The target was a HotDog ACOT-type domain-containing protein.

Target sequence: MGAISDETGKEQRKAMKKVEDSRTEQVYVIRSQHINPQGRLFGGYLMQWIDEMAGIVSRRHCGKMVTTASIDNLNFKAGAYQNDMVVLVGRMTYVGRTSMEVRVDTYVEDYRGNRRSINRAYLVMVAVDEEGIPVEVPGLLMETEAEHAEWAGGEKRYLLRKQRRAEGY

Starting minibinder sequence: GSDSDSDEELKKMSLEELIKELIEAQKNAINATSIQIRVGKRILNGENVEENKDILRAAIKQLEQLIDLIGDLIKEIKKKLQ

Here is the predicted structure of the unmutated complex.
């Protein structure tokens, strides 16, 4: 059961979509407009790209307008520099009734194609109608053990976020 | 949410559409069951018990959803086969 606070004791049945159906990969080549005077990628570009990736993934999952409700774990472990390739990989991890959690992994890719992880973010996206009212989203079909593990982690994060809101944090 | 909207969608589907959905749901249920079996065996063998319990909980929840869907599809197919 994915949604707790809005349930009247029954989980609504809904179409389920595969994690792979919305998984998205994007590659950026870092150019002079992306870097600060020290040659490092501005974090603002990376944050924008991460939010855009979560929007793409969640829209592909639900087919509706989405809005960002929260972003966790924007702690970039390493820099990226001009001519680096920055790779973002987005995938669904968990769904509630109207909410979707998207994991966005950020890598720097070298000339041999080896990827070094520099960030993993979890974003909560909410499906909305044209008036901004939350609407229901399809369920998530997990096909692998890893996807089921991601669901379990996402459920824990969902419950923790709900607890934090109830406590006013 | 409303359960009546989901049931009304199945009633509008053709027999052919219902059969296709049933086949897909059954394939997904077989996969979920296979994961449960593998993970369950690891737990019984004491292998990464807490991690595998988390996976098992998620897989069971999904299988329950698939079983409910399969049941609804079978009911509607039986009506259209009359």
């Amino acid at each position: 059961m994915g949604a707790i606070s809005d349930e009247t004791g029954k989980e609504q049945r809904k179409a389920m979509k595969k994690v792979e159906d919305s998984r998205t990969e994007q590659v950026y080549v870092i150019r002079s407009q992306h870097i600060n005077p020290q040659g490092r990628l501005f974090g603002g570009y990376l944050m924008q790209w991460i939010d855009e990736m979560a929007g793409i993934v969640s829209r592909r999952h639900c087919g509706k307008m989405v809005t960002t409700a929260s972003i966790d774990n924007l702690n970039f472990k390493a820099g990226a520099y001009q001519n680096d390739m920055v790779v973002l990989v987005g995938r669904m991890t968990y769904v509630g009734r109207t909410s979707m959690e998207v994991r966005v992994d950020t890598y720097v890719e070298d000339y041999r194609g080896n990827r070094r992880s520099i960030n993993r973010a979890y974003l909560v996206m909410v499906a909305v109608d044209e008036e901004g009212i939350p609407v229901e989203v399809p369920g998530l079909l997990m096909e692998t053990e890893a996807e089921h593990a991601e669901w379990a982690g996402g459920e824990k994060r969902y419950l923790l976020r709900k607890q934090r809101r109830a406590e006013g944090y | 949410g409303s359960d009546s909207d989901s049931d009304e969608e199945l009633k509008k589907m053709s027999l052919e559409e219902l059969i296709k959905e049933l086949i897909e749901a059954q394939k997904n249920a077989i996969n979920a069951t296979s994961i449960q079996i593998r993970v369950g065996k690891r737990i019984l063998n004491g292998e990464n018990v807490e991690e595998n319990k988390d996976i098992l909980r998620a897989a069971i929840k999904q299988l329950e959803q698939l079983i409910d869907l399969i049941g609804d599809l079978i009911k509607e197919i039986k009506k259209k086969l009359q």

All structures and effects on binding described here were obtained by computation, and none was measured experimentally.

## I55Y in helix 3

I55Y placed a tyrosine where the binder's isoleucine had rested against target A149. A large loss of binding was predicted relative to the starting design, which remained the current lead. The mutant could not be positioned reliably on the target, so its contacts were unknown, but the aromatic ring was probably too big for the space beside A149.

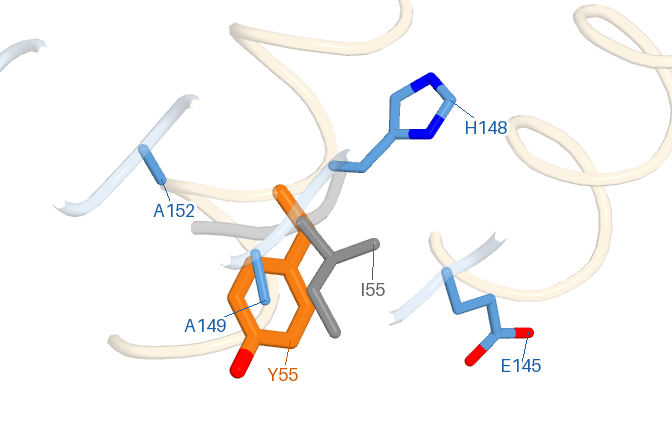
I55Y beside target E145, H148, A149 and A152, with the old side chain in gray, the new one in orange and target residues in blue. Throughout, dashed lines are the polar contacts of just the one model drawn; some don't hold up in repeat predictions, and the text doesn't count them.

## I35R in helix 2

Binder I35, which lay across target T144, E145 and H148, was replaced by arginine. This mutant was expected to be a much weaker binder and was set aside. No dependable model of the complex emerged. Although E145 offered an opposite charge, a long, flexible arginine presumably could not reproduce the compact hydrophobic packing of isoleucine.

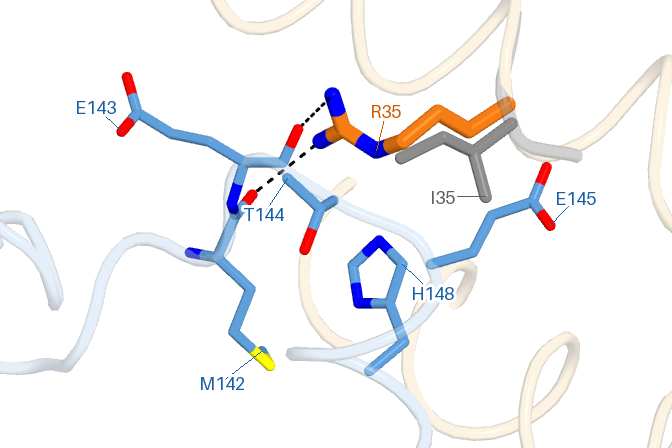
I35R with target M142, E143, T144, E145 and H148.

## S6D in the N-terminal loop

S6D changed a binder serine that was hydrogen-bonded to the backbone of target R13. Predicted binding was essentially unchanged, and the substitution was not retained. The aspartate only grazed target Q12 and R13, suggesting that the original hydrogen bond had contributed little.

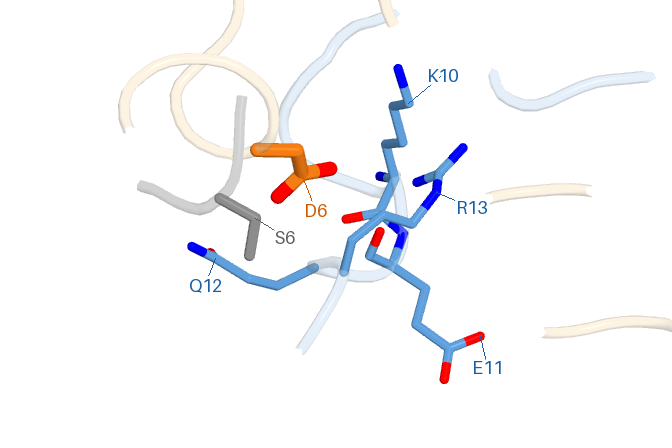
S6D near target K10, E11, Q12 and R13, with the old binder superimposed on the new pose.

## R42L in helix 2

Binder R42 formed a salt bridge with target E145. Exchanging it for leucine brought a predicted loss, and the current lead stood. L42 made no persistent contact with the target, most likely because it had neither the reach nor the charge to engage the glutamate.

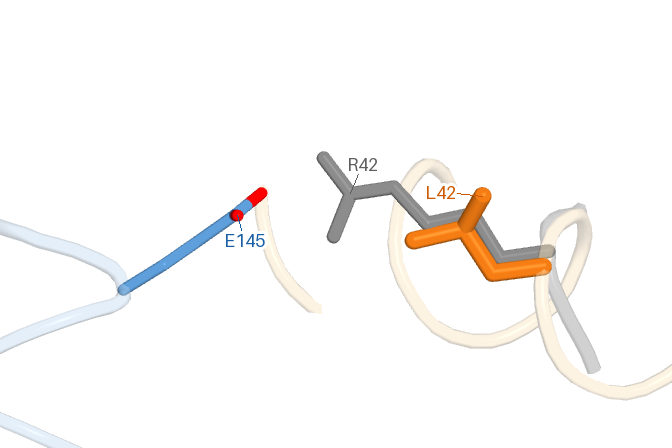
R42L and target E145.

## Q62A in helix 3

Q62A shortened a binder glutamine that nestled against target L141, M142 and H148 and hydrogen-bonded to the M142 backbone. The predicted loss was large, so glutamine was kept. The mutant had no well-defined binding mode. A methyl group can supply neither that hydrogen bond nor comparable packing, and Q62 therefore appeared to be an anchor of the interface.

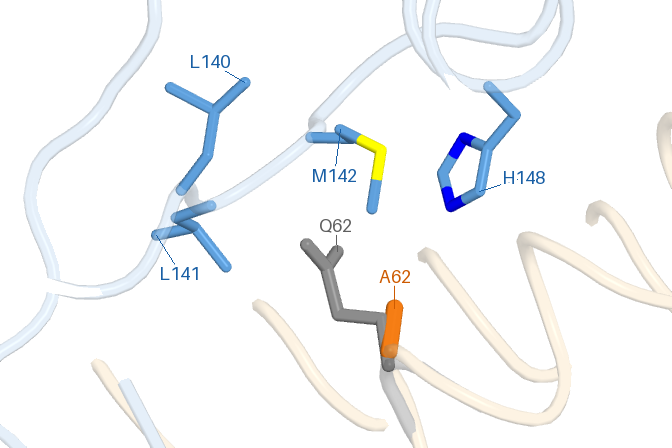
Q62A among target L140, L141, M142 and H148.

## N31R in helix 2

Arginine was introduced at binder N31, a hydrogen-bond partner of the target E143 backbone. The mutant was expected to be a weaker binder and was discarded. R31 formed a salt bridge with E143 in place of the backbone bond. A charge pair made by flexible side chains may have been worth less here than the short, directional contact of asparagine.

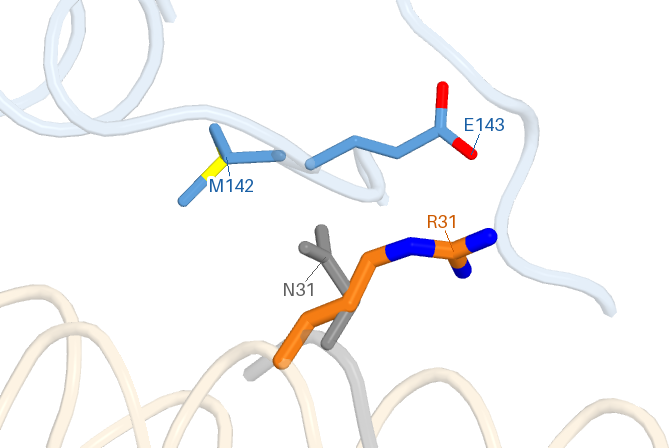
N31R next to target M142 and E143.

## D54L in helix 3

D54L removed a binder aspartate that touched target A152 and paired with target K156. The result was a predicted loss, leaving the current lead in place. Leucine scarcely reached A152, the binder shifted, and its S6 lost the hydrogen bond to the target R13 backbone. The salt bridge with K156 had probably helped to hold the binder in register.

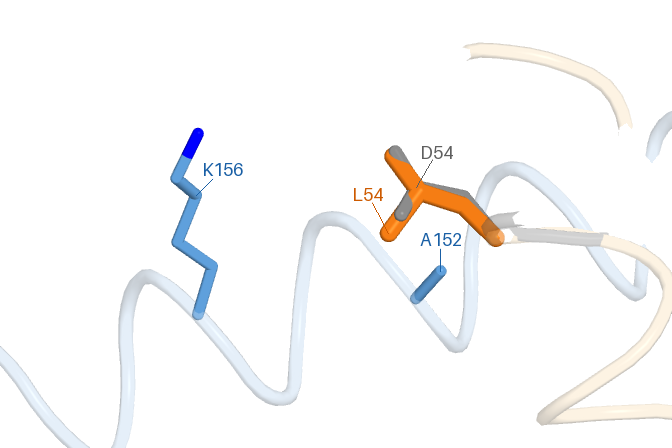
D54L with target A152 and K156.

## R38D in helix 2

R38D reversed the charge of a binder residue that formed a salt bridge with target E145. Weaker binding was predicted, and arginine was retained. The aspartate lay close to E145, plausibly turning attraction into repulsion. The hydrogen bond from binder S6 to the target R13 backbone also disappeared.

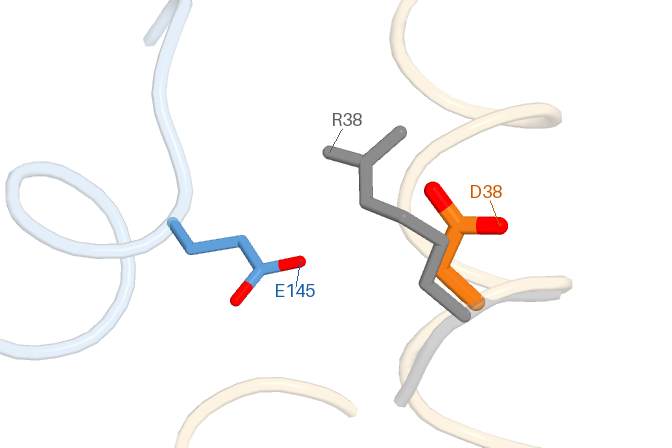
R38D beside target E145.

## D5Y in the N-terminal loop

Binder D5, which had no stable contact with the target, was changed to tyrosine. This mutant was expected to be a stronger binder and became the current lead. Y5 packed against target A15 and hydrogen-bonded to its backbone. As the pose shifted, the binder's S4 backbone gained a hydrogen bond to target R13, and binder E9 and E21 formed salt bridges with target R13 and K14, respectively. Binder S6 gave up its bond to the R13 backbone. The tyrosine seemed to give the loop a foothold that brought other residues within reach of the target.

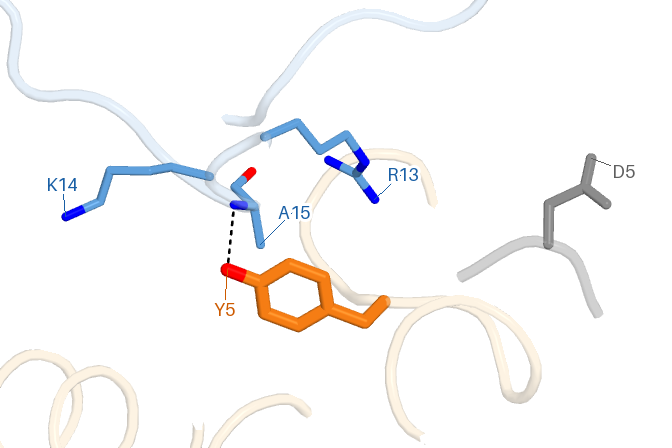
D5Y near target R13, K14 and A15, with the old binder overlaid on the new pose.

## A59Q in helix 3

In the D5Y background, A59Q enlarged a binder alanine that sat against target H148. A large predicted loss followed, and the substitution was dropped. Q59 still contacted H148, but binder Y5 lost both its packing and its hydrogen bond with target A15, and binder E9 lost its salt bridge with target R13. The extra bulk may have disturbed the seating of the helix, with consequences for the N-terminal region.

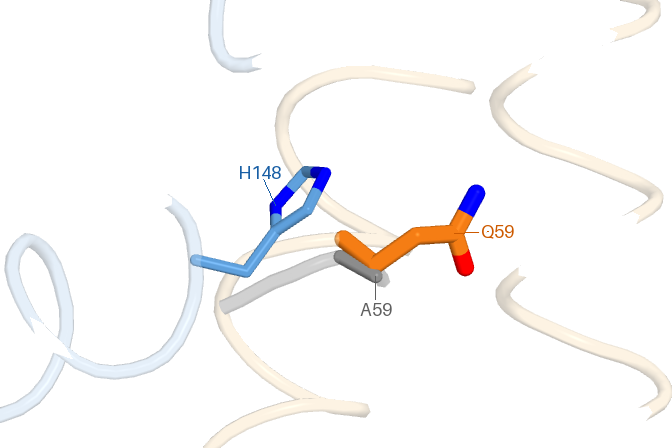
A59Q and target H148.

## K61R in helix 3

K61R preserved the positive charge of a binder lysine paired with target E155. The mutant was expected to bind about as well as the current lead and did not replace it. R61 lay against target W151 instead of bridging to E155. Either the interactions were of similar value or neither mattered much.

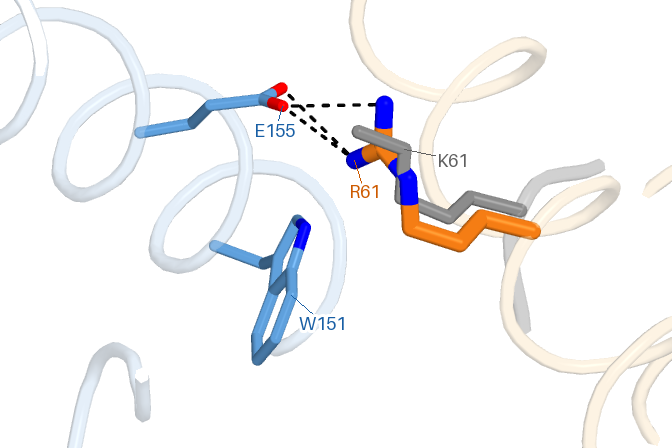
K61R with target W151 and E155.

## E9A in helix 1

Binder E9, which had formed a salt bridge with target R13 since the adoption of D5Y, was trimmed to alanine. A loss was predicted, so the glutamate stayed. A9 had no lasting target contact, and the pose moved. The hydrogen bonds from binder S4 to target R13 and from binder Y5 to target A15 were lost, as was the pairing of binder E21 with target K14. Binder D3 and Y5 gained backbone-to-backbone bonds with target A15 and R13, respectively, and binder D7 paired with R13. These replacements apparently did not make up for the arrangement that E9 had supported.

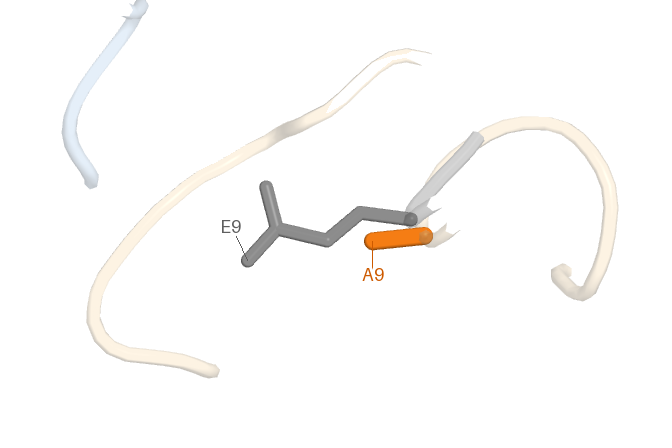
E9A with the old binder superimposed on the new pose and no target residue near enough to be drawn.

## N28I in helix 2

N28I put a hydrophobic side chain where the binder's asparagine touched target L141. The mutant was expected to be a far weaker binder and was not pursued. I28 still met L141, but in a shifted pose that separated binder Y5 from target A15. Binder S4 exchanged its hydrogen bond to target R13 for packing against target R13 and K14, while binder E24 paired with target K18. The β-branched side chain may have altered the fit of the helix, although the local contacts did not explain so large an effect.

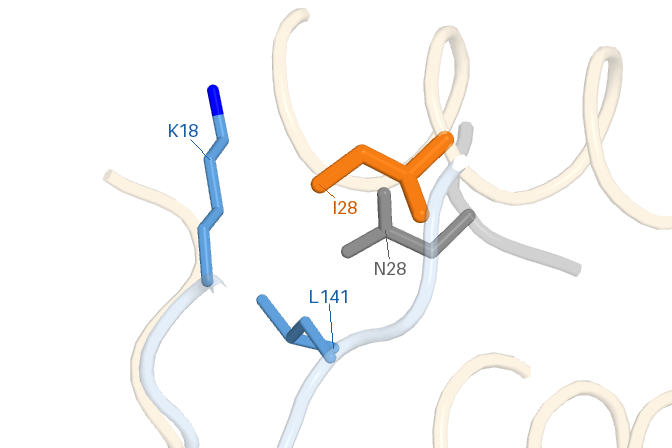
N28I near target K18 and L141.

## A58S in helix 3

A58S added a hydroxyl to a binder alanine lying against target H148 and W151. It produced a predicted gain, making D5Y/A58S the current lead. Serine kept the packing against both rings and formed a hydrogen bond with H148, which was the likeliest source of the benefit. Elsewhere, the backbones of binder S2 and target G139 became hydrogen-bonded, and binder K61 lost its salt bridge with target E155.

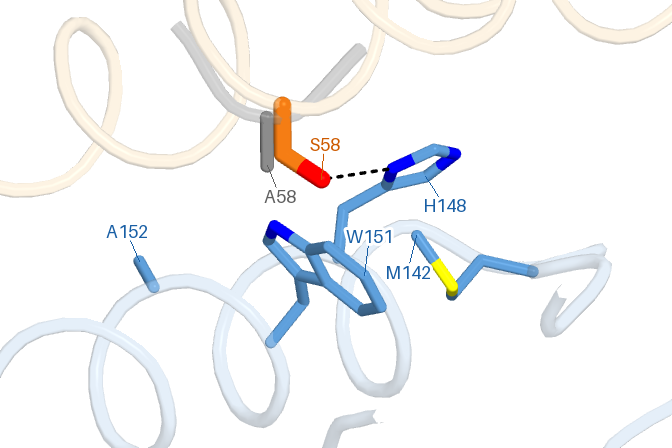
A58S among target M142, H148, W151 and A152.

## S58F in helix 3

Binder S58, with its hydrogen bond to target H148 and its packing against target H148 and W151, was next changed to phenylalanine. Much weaker binding was predicted, and serine was retained. No trustworthy placement of the mutant was obtained. Since alanine and serine had both been accommodated, the site probably lacked room for a ring, despite its aromatic neighbours.

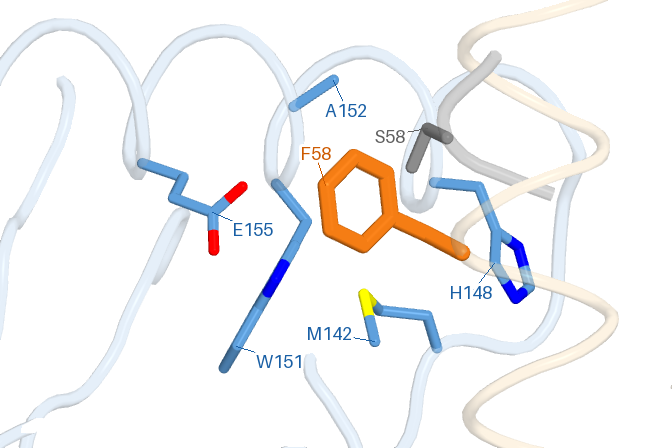
S58F with target M142, H148, W151, A152 and E155.

## D3S in the N-terminal loop

D3S replaced a binder aspartate that only brushed target A15 and M16. The mutant was expected to be a stronger binder, and the substitution was carried forward. S3 settled against M16, perhaps because a small neutral residue was easier to bring near methionine than a strongly hydrated carboxylate.

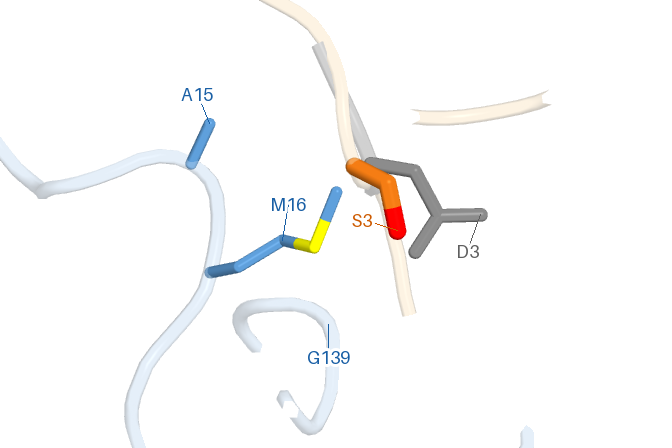
D3S beside target A15, M16 and G139.

## The final design and the preferences of the target

The best design was D3S/D5Y/A58S, which was expected to be a much stronger binder than the starting design and had a confidently modelled interface.

Final sequence: GSSSYSDEELKKMSLEELIKELIEAQKNAINATSIQIRVGKRILNGENVEENKDILRSAIKQLEQLIDLIGDLIKEIKKKLQ

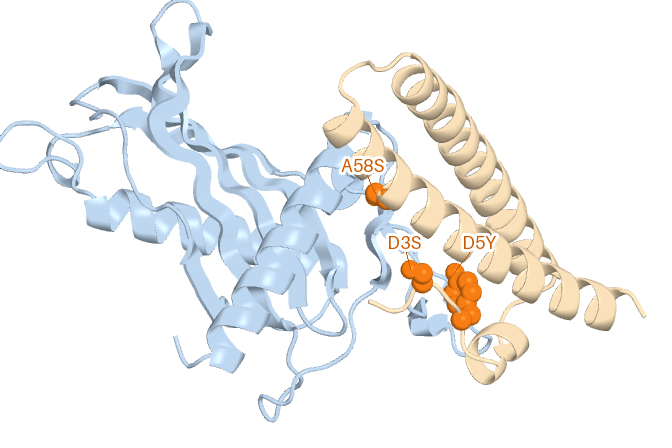
The final complex, with the target in pale blue, the binder in pale orange and the D3S/D5Y/A58S side chains as orange spheres.

The predictions favored a close fit of binder helices 2 and 3 against the target segment from L141 to K156. At its centre, the binder was best served by aliphatic I35 and I55, by Q62 and N31 bonding to the target backbone, and by asparagine rather than isoleucine at position 28. Small side chains suited the surface around target H148, with alanine preferred at binder position 59 and a hydrogen-bonding serine at 58. Complementary charges flanked this core, as binder R38 and R42 met target E145 and binder D54 met target K156.

Near the binder's N-terminus, the predictions favored neutral residues over aspartate at positions 3 and 5, with serine against target M16 and tyrosine packed, in the final model, against target I4 and A15. They also favored keeping binder E9 opposite target R13, whereas binder positions 6 and 61 tolerated the substitutions tried. The changes to avoid, by these predictions, were added bulk at binder positions 35, 55, 58 and 59, removal of the amides at 28, 31 and 62, and loss or reversal of the charges at 9, 38, 42 and 54.